The target is a DUF306 domain-containing protein from Ascidiaceihabitans.

Target sequence: MKYLAFVLAFYATACTSDDVSQYDSTADTVWTLVTLDGTPFPAKATLTFPTSGQLAGRAPCNAYRAEQTAPYPAFAAGPILSTKAACPNLPLEQRYLKALGEVTHADITKTTLILTSTNGRTLQFKPDD

Starting nanobody, numbered sequentially along the chain: EVQLVESGGGLVQTGDSLRLSCAASGSDISDNSVAWFRQAPGKQRELVARVGIKGYLVYADFAKVRFTISRDTAKQTVYLQMSSLRPEDTAVYYCAVWSINGNYWGQGTQVTVSS

In silico complex, binder last:
Amino acid sequence: MKYLAFVLAFYATACTSDDVSQYDSTADTVWTLVTLDGTPFPAKATLTFPTSGQLAGRAPCNAYRAEQTAPYPAFAAGPILSTKAACPNLPLEQRYLKALGEVTHADITKTTLILTSTNGRTLQFKPDD
Amino acid sequence: EVQLVESGGGLVQTGDSLRLSCAASGSDISDNSVAWFRQAPGKQRELVARVGIKGYLVYADFAKVRFTISRDTAKQTVYLQMSSLRPEDTAVYYCAVWSINGNYWGQGTQVTVSS
Repeated sequence: MKYLAFVLAFYATACTSDDVSQYDSTADTVWTLVTLDGTPFPAKATLTFPTSGQLAGRAPCNAYRAEQTAPYPAFAAGPILSTKAACPNLPLEQRYLKALGEVTHADITKTTLILTSTNGRTLQFKPDD
Repeated sequence: EVQLVESGGGLVQTGDSLRLSCAASGSDISDNSVAWFRQAPGKQRELVARVGIKGYLVYADFAKVRFTISRDTAKQTVYLQMSSLRPEDTAVYYCAVWSINGNYWGQGTQVTVSS
């Protein structure tokens, strides 16, 4: 009984460590980037959480995806896989995807998603209407 | 526009405590993520502590035992209580507020810890 009770308690604890997809976001929510490091981002970038443990979206030139299994409020994008289209906004895409790979924490509500790093990098999103 | 004014820095001795304050105006900080950062000379700026919109707390490893972030939404003030200060805590400490409309930073307050 004592060992089995600990196993059940660990199950409950594991459920409370769910990733950001379990908080104020749905598979249908499209998060549109508003600012990068406090500055309005001059191209379209989107982020979605299509299922637990995954993120996906459109960067300015390419579609992209990665794993994201860190428990909320932690955030850690795994290796980002993207298509390889060239377009005029490729430098902005590279800035966005680099920042996305660097952020380590999330703060999410129904109307706001903020991703941050320990050195002050920020990505701020609003839901697409 | 959000404005942030830090206060409470100064020269203290190793082992002392110090409370930093950050007065915010121009927005309701209850709707924002708020944080303290620090920057020592020649080093990169680093997070000290953050409180999210929903109240989730994040601390840097160096801070999680010795420092406490809090906010008082009635006073529109963010605090950093620092205890057991060490010389390596010497830095300019910055308050930050992150809103959907942008990032706002204070001017910074100097904390100097002598041995």

All structures here are computed, so every effect on binding is a prediction rather than a measurement.

## Round 1: G52L/I53L

In the binder's CDR2, Gly52 only grazes target Asp107, while Ile53 hydrogen-bonds to Asp107 through the backbone and rests against it and Thr109. The double mutant is predicted to bind more tightly and becomes the parent. Leu52 packs against target Pro73 and Asp107, and Leu53 additionally reaches Thr112 and Ile114. Extra buried nonpolar surface probably helps, though neither mutation can be credited alone.

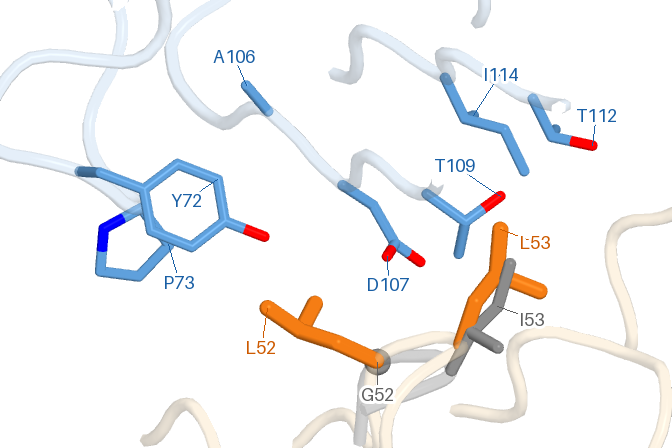
G52L/I53L near target Pro73, Asp107, Thr109, Thr112 and Ile114, with old side chains gray, new ones orange and target residues blue. In every panel, a dashed line is a polar contact in that particular model; the discussion ignores those that don't recur across predictions.

## Round 2: L52F/S99T

Binder Leu52 lies against target Pro73 and Asp107, and Ser99 in CDR3 makes a backbone hydrogen bond to target Gln124. Predicted binding is much weaker, so the parent stays. No reliable pose emerges. Phenylalanine may be too bulky for position 52, but either mutation could be responsible.

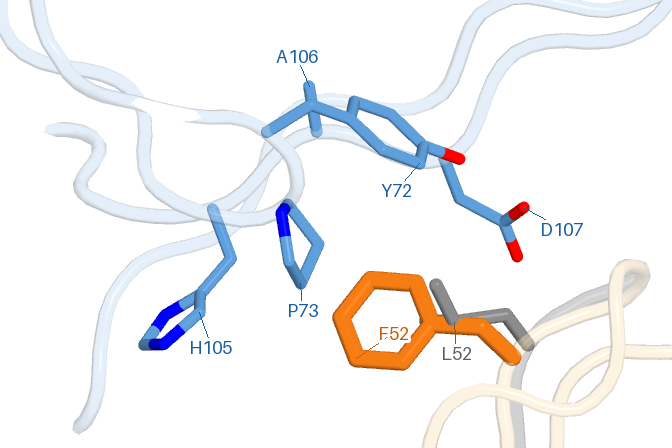
L52F beside target Pro73 and Asp107.

## Round 3: S33F/S99R

Two binder serines change: Ser33 in CDR1, hydrogen-bonded to target Asp107, and Ser99, bonded to target Gln124. This variant is predicted to bind far more weakly and is discarded. Its placement is uncertain, but phenylalanine lacks serine's hydroxyl, and both larger side chains could crowd the interface.

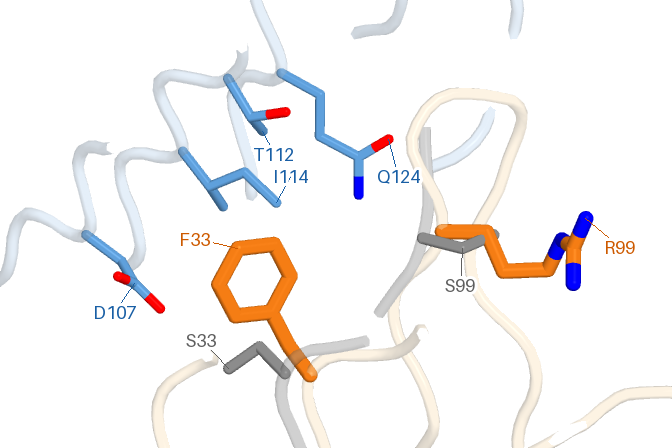
S33F/S99R with target Asp107, Thr112, Ile114 and Gln124.

## Round 4: K54S/N103P

Binder Lys54 in CDR2 forms a salt bridge with target Asp24 and leans on Thr109; Asn103 in CDR3 touches target Gly38 and hydrogen-bonds to Thr122. Predicted binding weakens sharply, and neither mutation is kept. The model finds no convincing complex, plausibly because serine removes the charge and proline gives up the hydrogen-bonding amide.

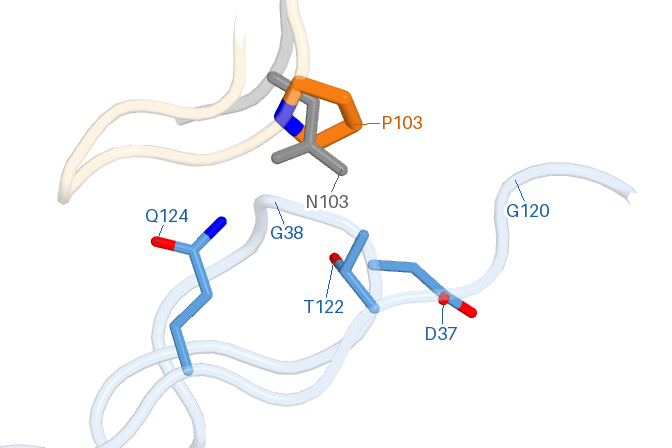
N103P, overlaid on the parent's pose, near target Gly38 and Thr122.

## Round 5: L52K/Y56V

Binder Leu52 covers target Pro73 and Asp107, whereas its CDR2 neighbor Tyr56 has no consistent contact in this parent. The pair is predicted to bind much more weakly and is dropped. No dependable pose is available. Lysine might seem suited to Asp107, but burying its charge beside a proline could be costly.

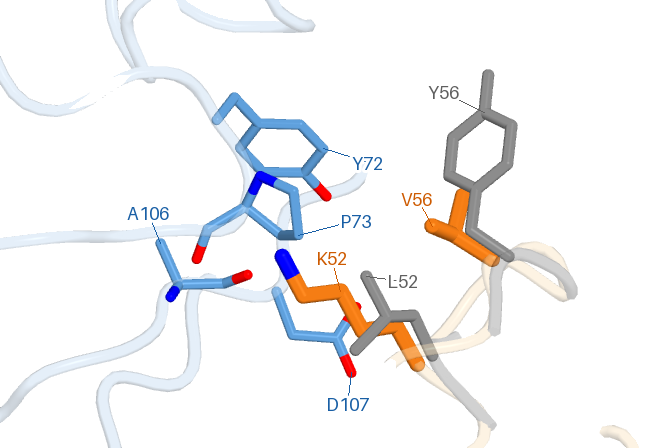
L52K/Y56V, overlaid on the parent's pose, near target Tyr72, Pro73 and Asp107.

## Round 6: L53T/K54R

Binder Leu53 spans target Asp107, Thr109, Thr112 and Ile114, and Lys54 pairs with target Asp24. Much weaker binding is predicted, leaving the parent in place. With no trustworthy pose, the cause is open: threonine offers less nonpolar surface, and arginine presents its charge in a different shape.

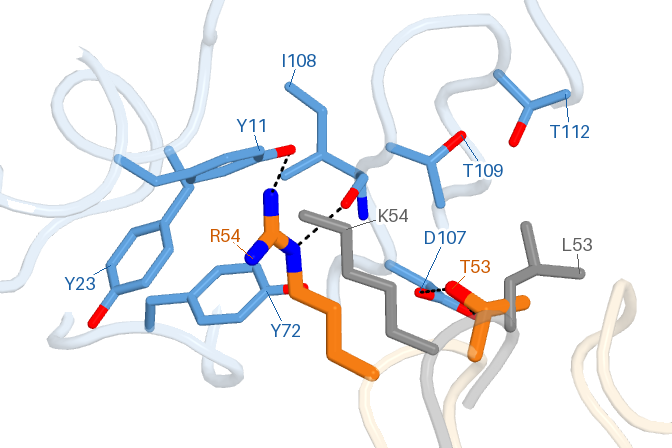
L53T/K54R near target Asp107, Ile108, Thr109 and Thr112.

## Round 7: L52K/I100T

Binder Leu52 contacts target Pro73 and Asp107, while Ile100 in CDR3 lies against target Lys126. The mutant is predicted to bind far more weakly and is set aside, again without a settled pose. Both mutations trade hydrophobic side chains for polar ones. Lys52 is shared with round 5, making it a suspect, although it is never tested alone.

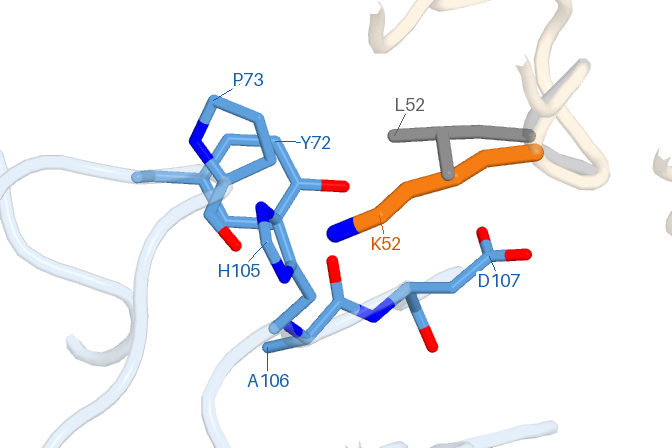
L52K, overlaid on the parent's pose, beside target Pro73 and Asp107.

## Round 8: W98F

Trp98 in the binder's CDR3 rests on target Thr122. With this single mutation, the nanobody is predicted to bind much more tightly, and it becomes the parent. Phe98 packs against both target Thr116 and Thr122. A single ring probably fits these strand threonines better than the broad indole, enough to outweigh lost contacts from binder Val58 to target Pro73 and from Ile100 to Lys126.

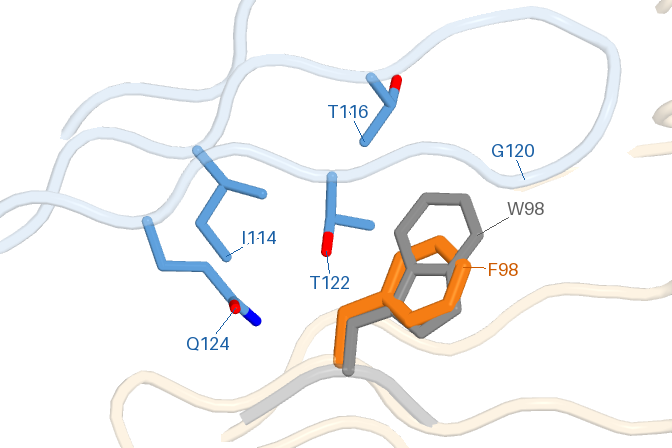
W98F near target Ile114, Thr116 and Thr122.

## Round 9: L52N/G102Y

Binder Leu52 packs against target Pro73 and Asp107; Gly102 in CDR3 merely brushes target Gly38 and Gln124. The variant is predicted to bind more weakly and is not retained. Asn52 keeps Asp107 but loses Pro73, Tyr102 adds no firm contact, and binder Ser33 loses its bond to Asp107. The polar amide likely covers the proline less well than leucine.

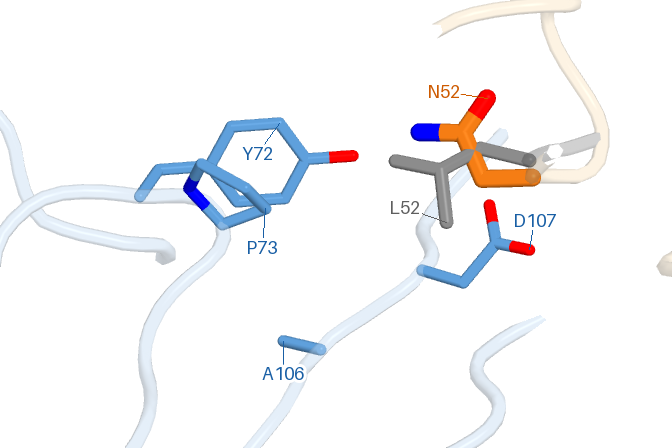
L52N beside target Pro73 and Asp107.

## Round 10: K54R

Binder Lys54, which pairs with target Asp24 and touches Thr109, now changes alone. Weaker binding is predicted, so lysine stays. Arg54 forms no salt bridge and only skims target Asp107, Ile108 and Thr109, and the binder's Ser33 hydrogen bond disappears too. Positive charge alone seems insufficient; the side chain must also place it beside Asp24.

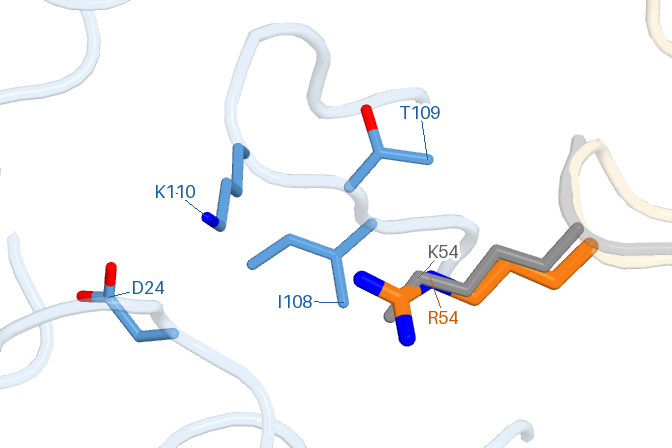
K54R with target Asp24, Ile108 and Thr109.

## Round 11: L53I/Y56I

Binder Leu53 reaches from target Asp107 to Ile114, while Tyr56 still lacks a stable partner. This combination is predicted to bind more tightly and takes over as parent. The restored Ile53 gives up Ile114 but keeps its other contacts, and Ile56 packs against target Tyr72. Binder Ile100 regains target Lys126, while Ser33 loses its bond. The new hydrophobic contact at 56 may explain the gain, but it is not isolated.

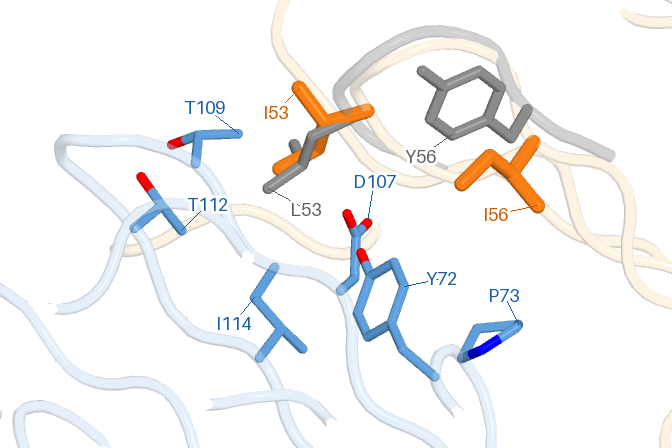
L53I/Y56I near target Tyr72, Asp107, Thr109, Thr112 and Ile114.

## Round 12: R50S/N103H

Binder Arg50 in CDR2 packs against and hydrogen-bonds to target Thr116. Binder Asn103 touches target Gly38 and bonds to Thr122 and Gln124. Predicted binding is far weaker, and the parent stands. The complex cannot be modeled reliably; serine is probably too short to replace arginine, and histidine may not reproduce asparagine's bonding geometry.

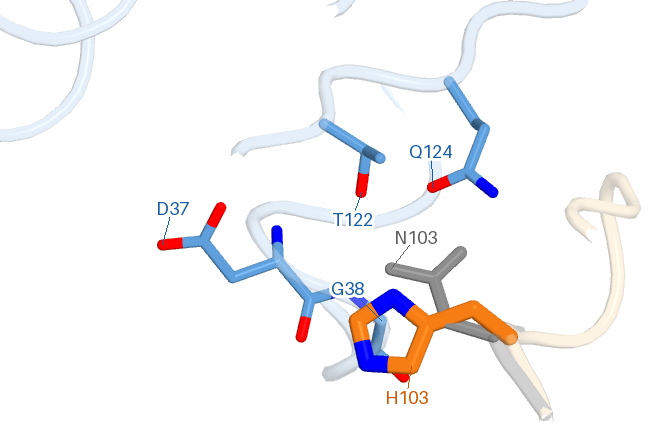
N103H, overlaid on the parent's pose, near target Gly38, Thr122 and Gln124.

## Round 13: S99T

Binder Ser99 holds target Gln124 through a backbone hydrogen bond. The mutant is predicted to bind about as tightly as the parent, which is retained. Thr99 makes the same bond, as expected of a main-chain interaction. This tolerance points to Phe52 as the likelier problem in round 2, although the parent differed.

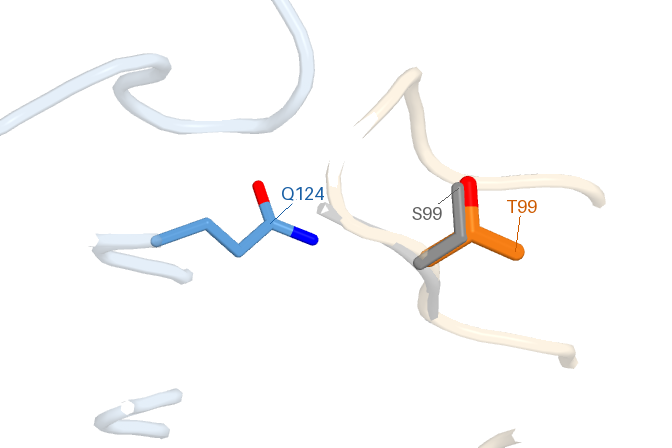
S99T beside target Gln124.

## Round 14: I53V/N103K

Binder Ile53 sits against target Asp107, Thr109 and Thr112, and Asn103 bonds to target Thr122 and Gln124. The pair is predicted to bind much more weakly and is rejected. No clear pose results. Valine shortens the hydrophobic reach, while lysine replaces a compact donor and acceptor with a long, charged donor; either could matter.

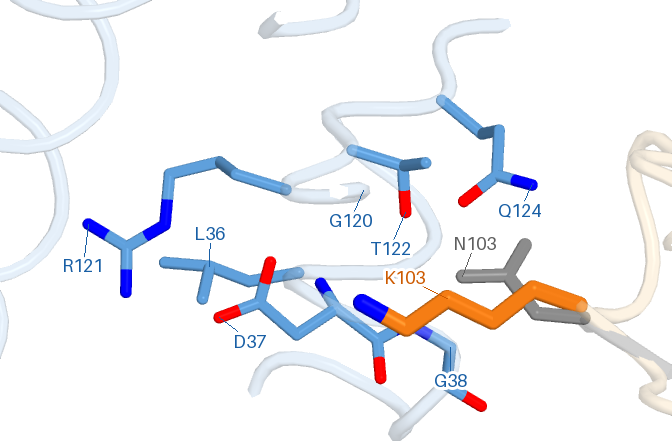
N103K, overlaid on the parent's pose, near target Gly38, Thr122 and Gln124.

## Round 15: F98Y

Binder Phe98 lies across target Thr116 and Thr122. Predicted binding is essentially unchanged, so phenylalanine remains. Tyr98 keeps both contacts and adds target Ile114, and binder Ser33 recovers its bond to Asp107. However, binder Ile100 and Asn103 lose packing against target Lys126 and Thr122, respectively. The site appears to accept a single aromatic ring with or without a hydroxyl.

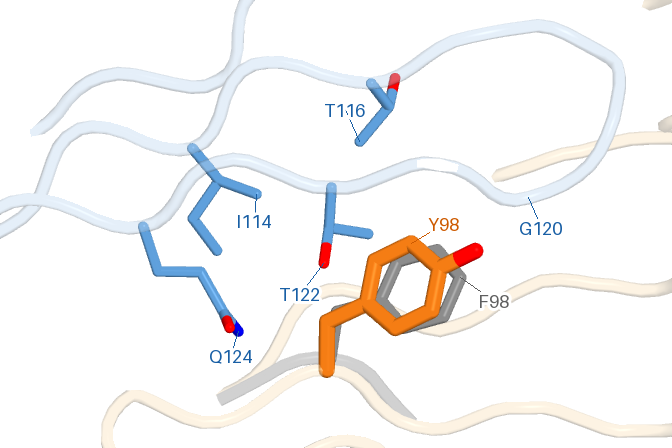
F98Y near target Ile114, Thr116 and Thr122.

## Round 16: L52G/V58T

Binder Leu52 rests on target Pro73 and Asp107, and Val58 in CDR2 on target His105. The variant is predicted to bind more weakly and is not carried forward. Thr58 gains a hydrogen bond to His105, but Gly52 hardly reaches Asp107, and binder Arg50 shifts its packing from Thr116 to His105. The new bond probably cannot repay the loss of leucine's packing.

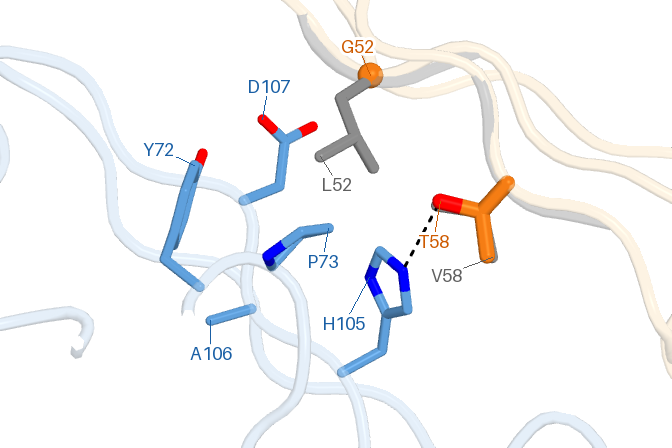
L52G/V58T near target Pro73, His105 and Asp107.

## Round 17: L52V/I100W

Binder Leu52 meets target Pro73 and Asp107, while Ile100 nestles among target Val34, Gln124, Phe125 and Lys126. Far weaker binding is predicted, and the parent is kept. The pose is unresolved. Both replacements are hydrophobic, which suggests that shape matters: valine may fall short, or tryptophan may overfill its site.

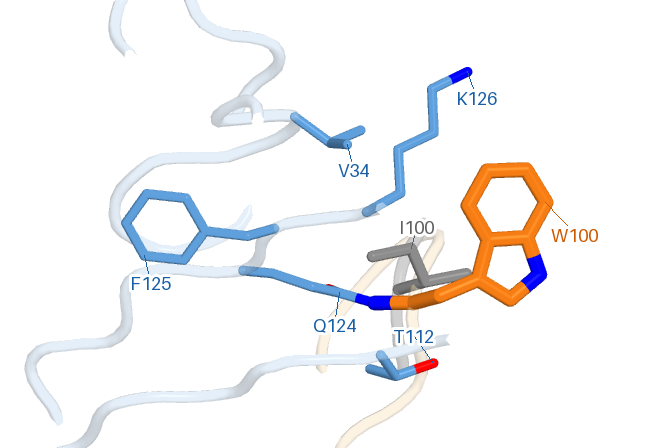
I100W near target Val34, Gln124, Phe125 and Lys126.

## Round 18: I53Y/I56V

Binder Ile53 packs against target Asp107, Thr109 and Thr112, and Ile56 against target Tyr72. This mutant is predicted to bind much more weakly and is discarded. Tyr53 keeps the backbone bond but moves toward target Ile108, Thr109 and Lys110, and binder Lys54 loses Thr109. Val56 leaves Tyr72 and only grazes Pro73. A displaced ring and a shortened side chain probably both spoil the fit.

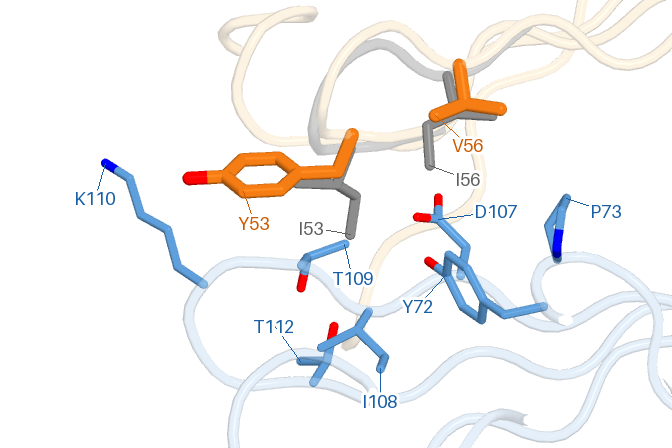
I53Y/I56V near target Tyr72, Pro73, Ile108, Thr109 and Lys110.

## What the target favors

The best design comes from round 11. It differs from the start by G52L/Y56I/W98F and is predicted to bind much more tightly, with a confidently modeled interface.

Final sequence: EVQLVESGGGLVQTGDSLRLSCAASGSDISDNSVAWFRQAPGKQRELVARVLIKGILVYADFAKVRFTISRDTAKQTVYLQMSSLRPEDTAVYYCAVFSINGNYWGQGTQVTVSS

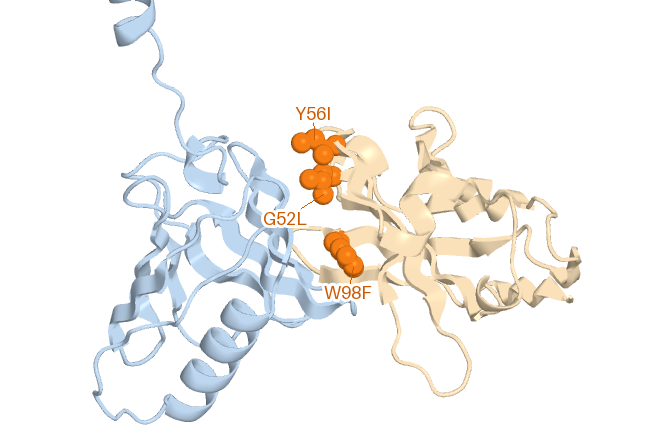
The final complex, with the target pale blue, the binder pale orange and the side chains that differ from the start as orange spheres.

The predictions favor a single aromatic ring, phenylalanine or tyrosine, at binder position 98, over target Thr116 and Thr122. In CDR2 they favor medium-sized aliphatic side chains: Leu52 against target Pro73 and Asp107, isoleucine or leucine at 53 against Thr109 and Thr112, and Ile56 against Tyr72. Binder Lys54 supplies the salt bridge to target Asp24, and position 99 accepts serine or threonine.

Binder Arg50, Ile100 and Asn103 appear worth preserving against target Thr116, the Val34/Phe125 patch and Thr122/Gln124, respectively, though they change only in pairs of mutations. Framework residues Phe37, Gln44, Arg45 and Leu47, never varied, hold the target's loop and strand from Thr118 to Gly120.

The clearest choices to avoid are tryptophan at 98 and arginine at 54. On the less certain evidence of double mutants, the predictions also disfavor polar, aromatic or undersized residues at 52 and 53.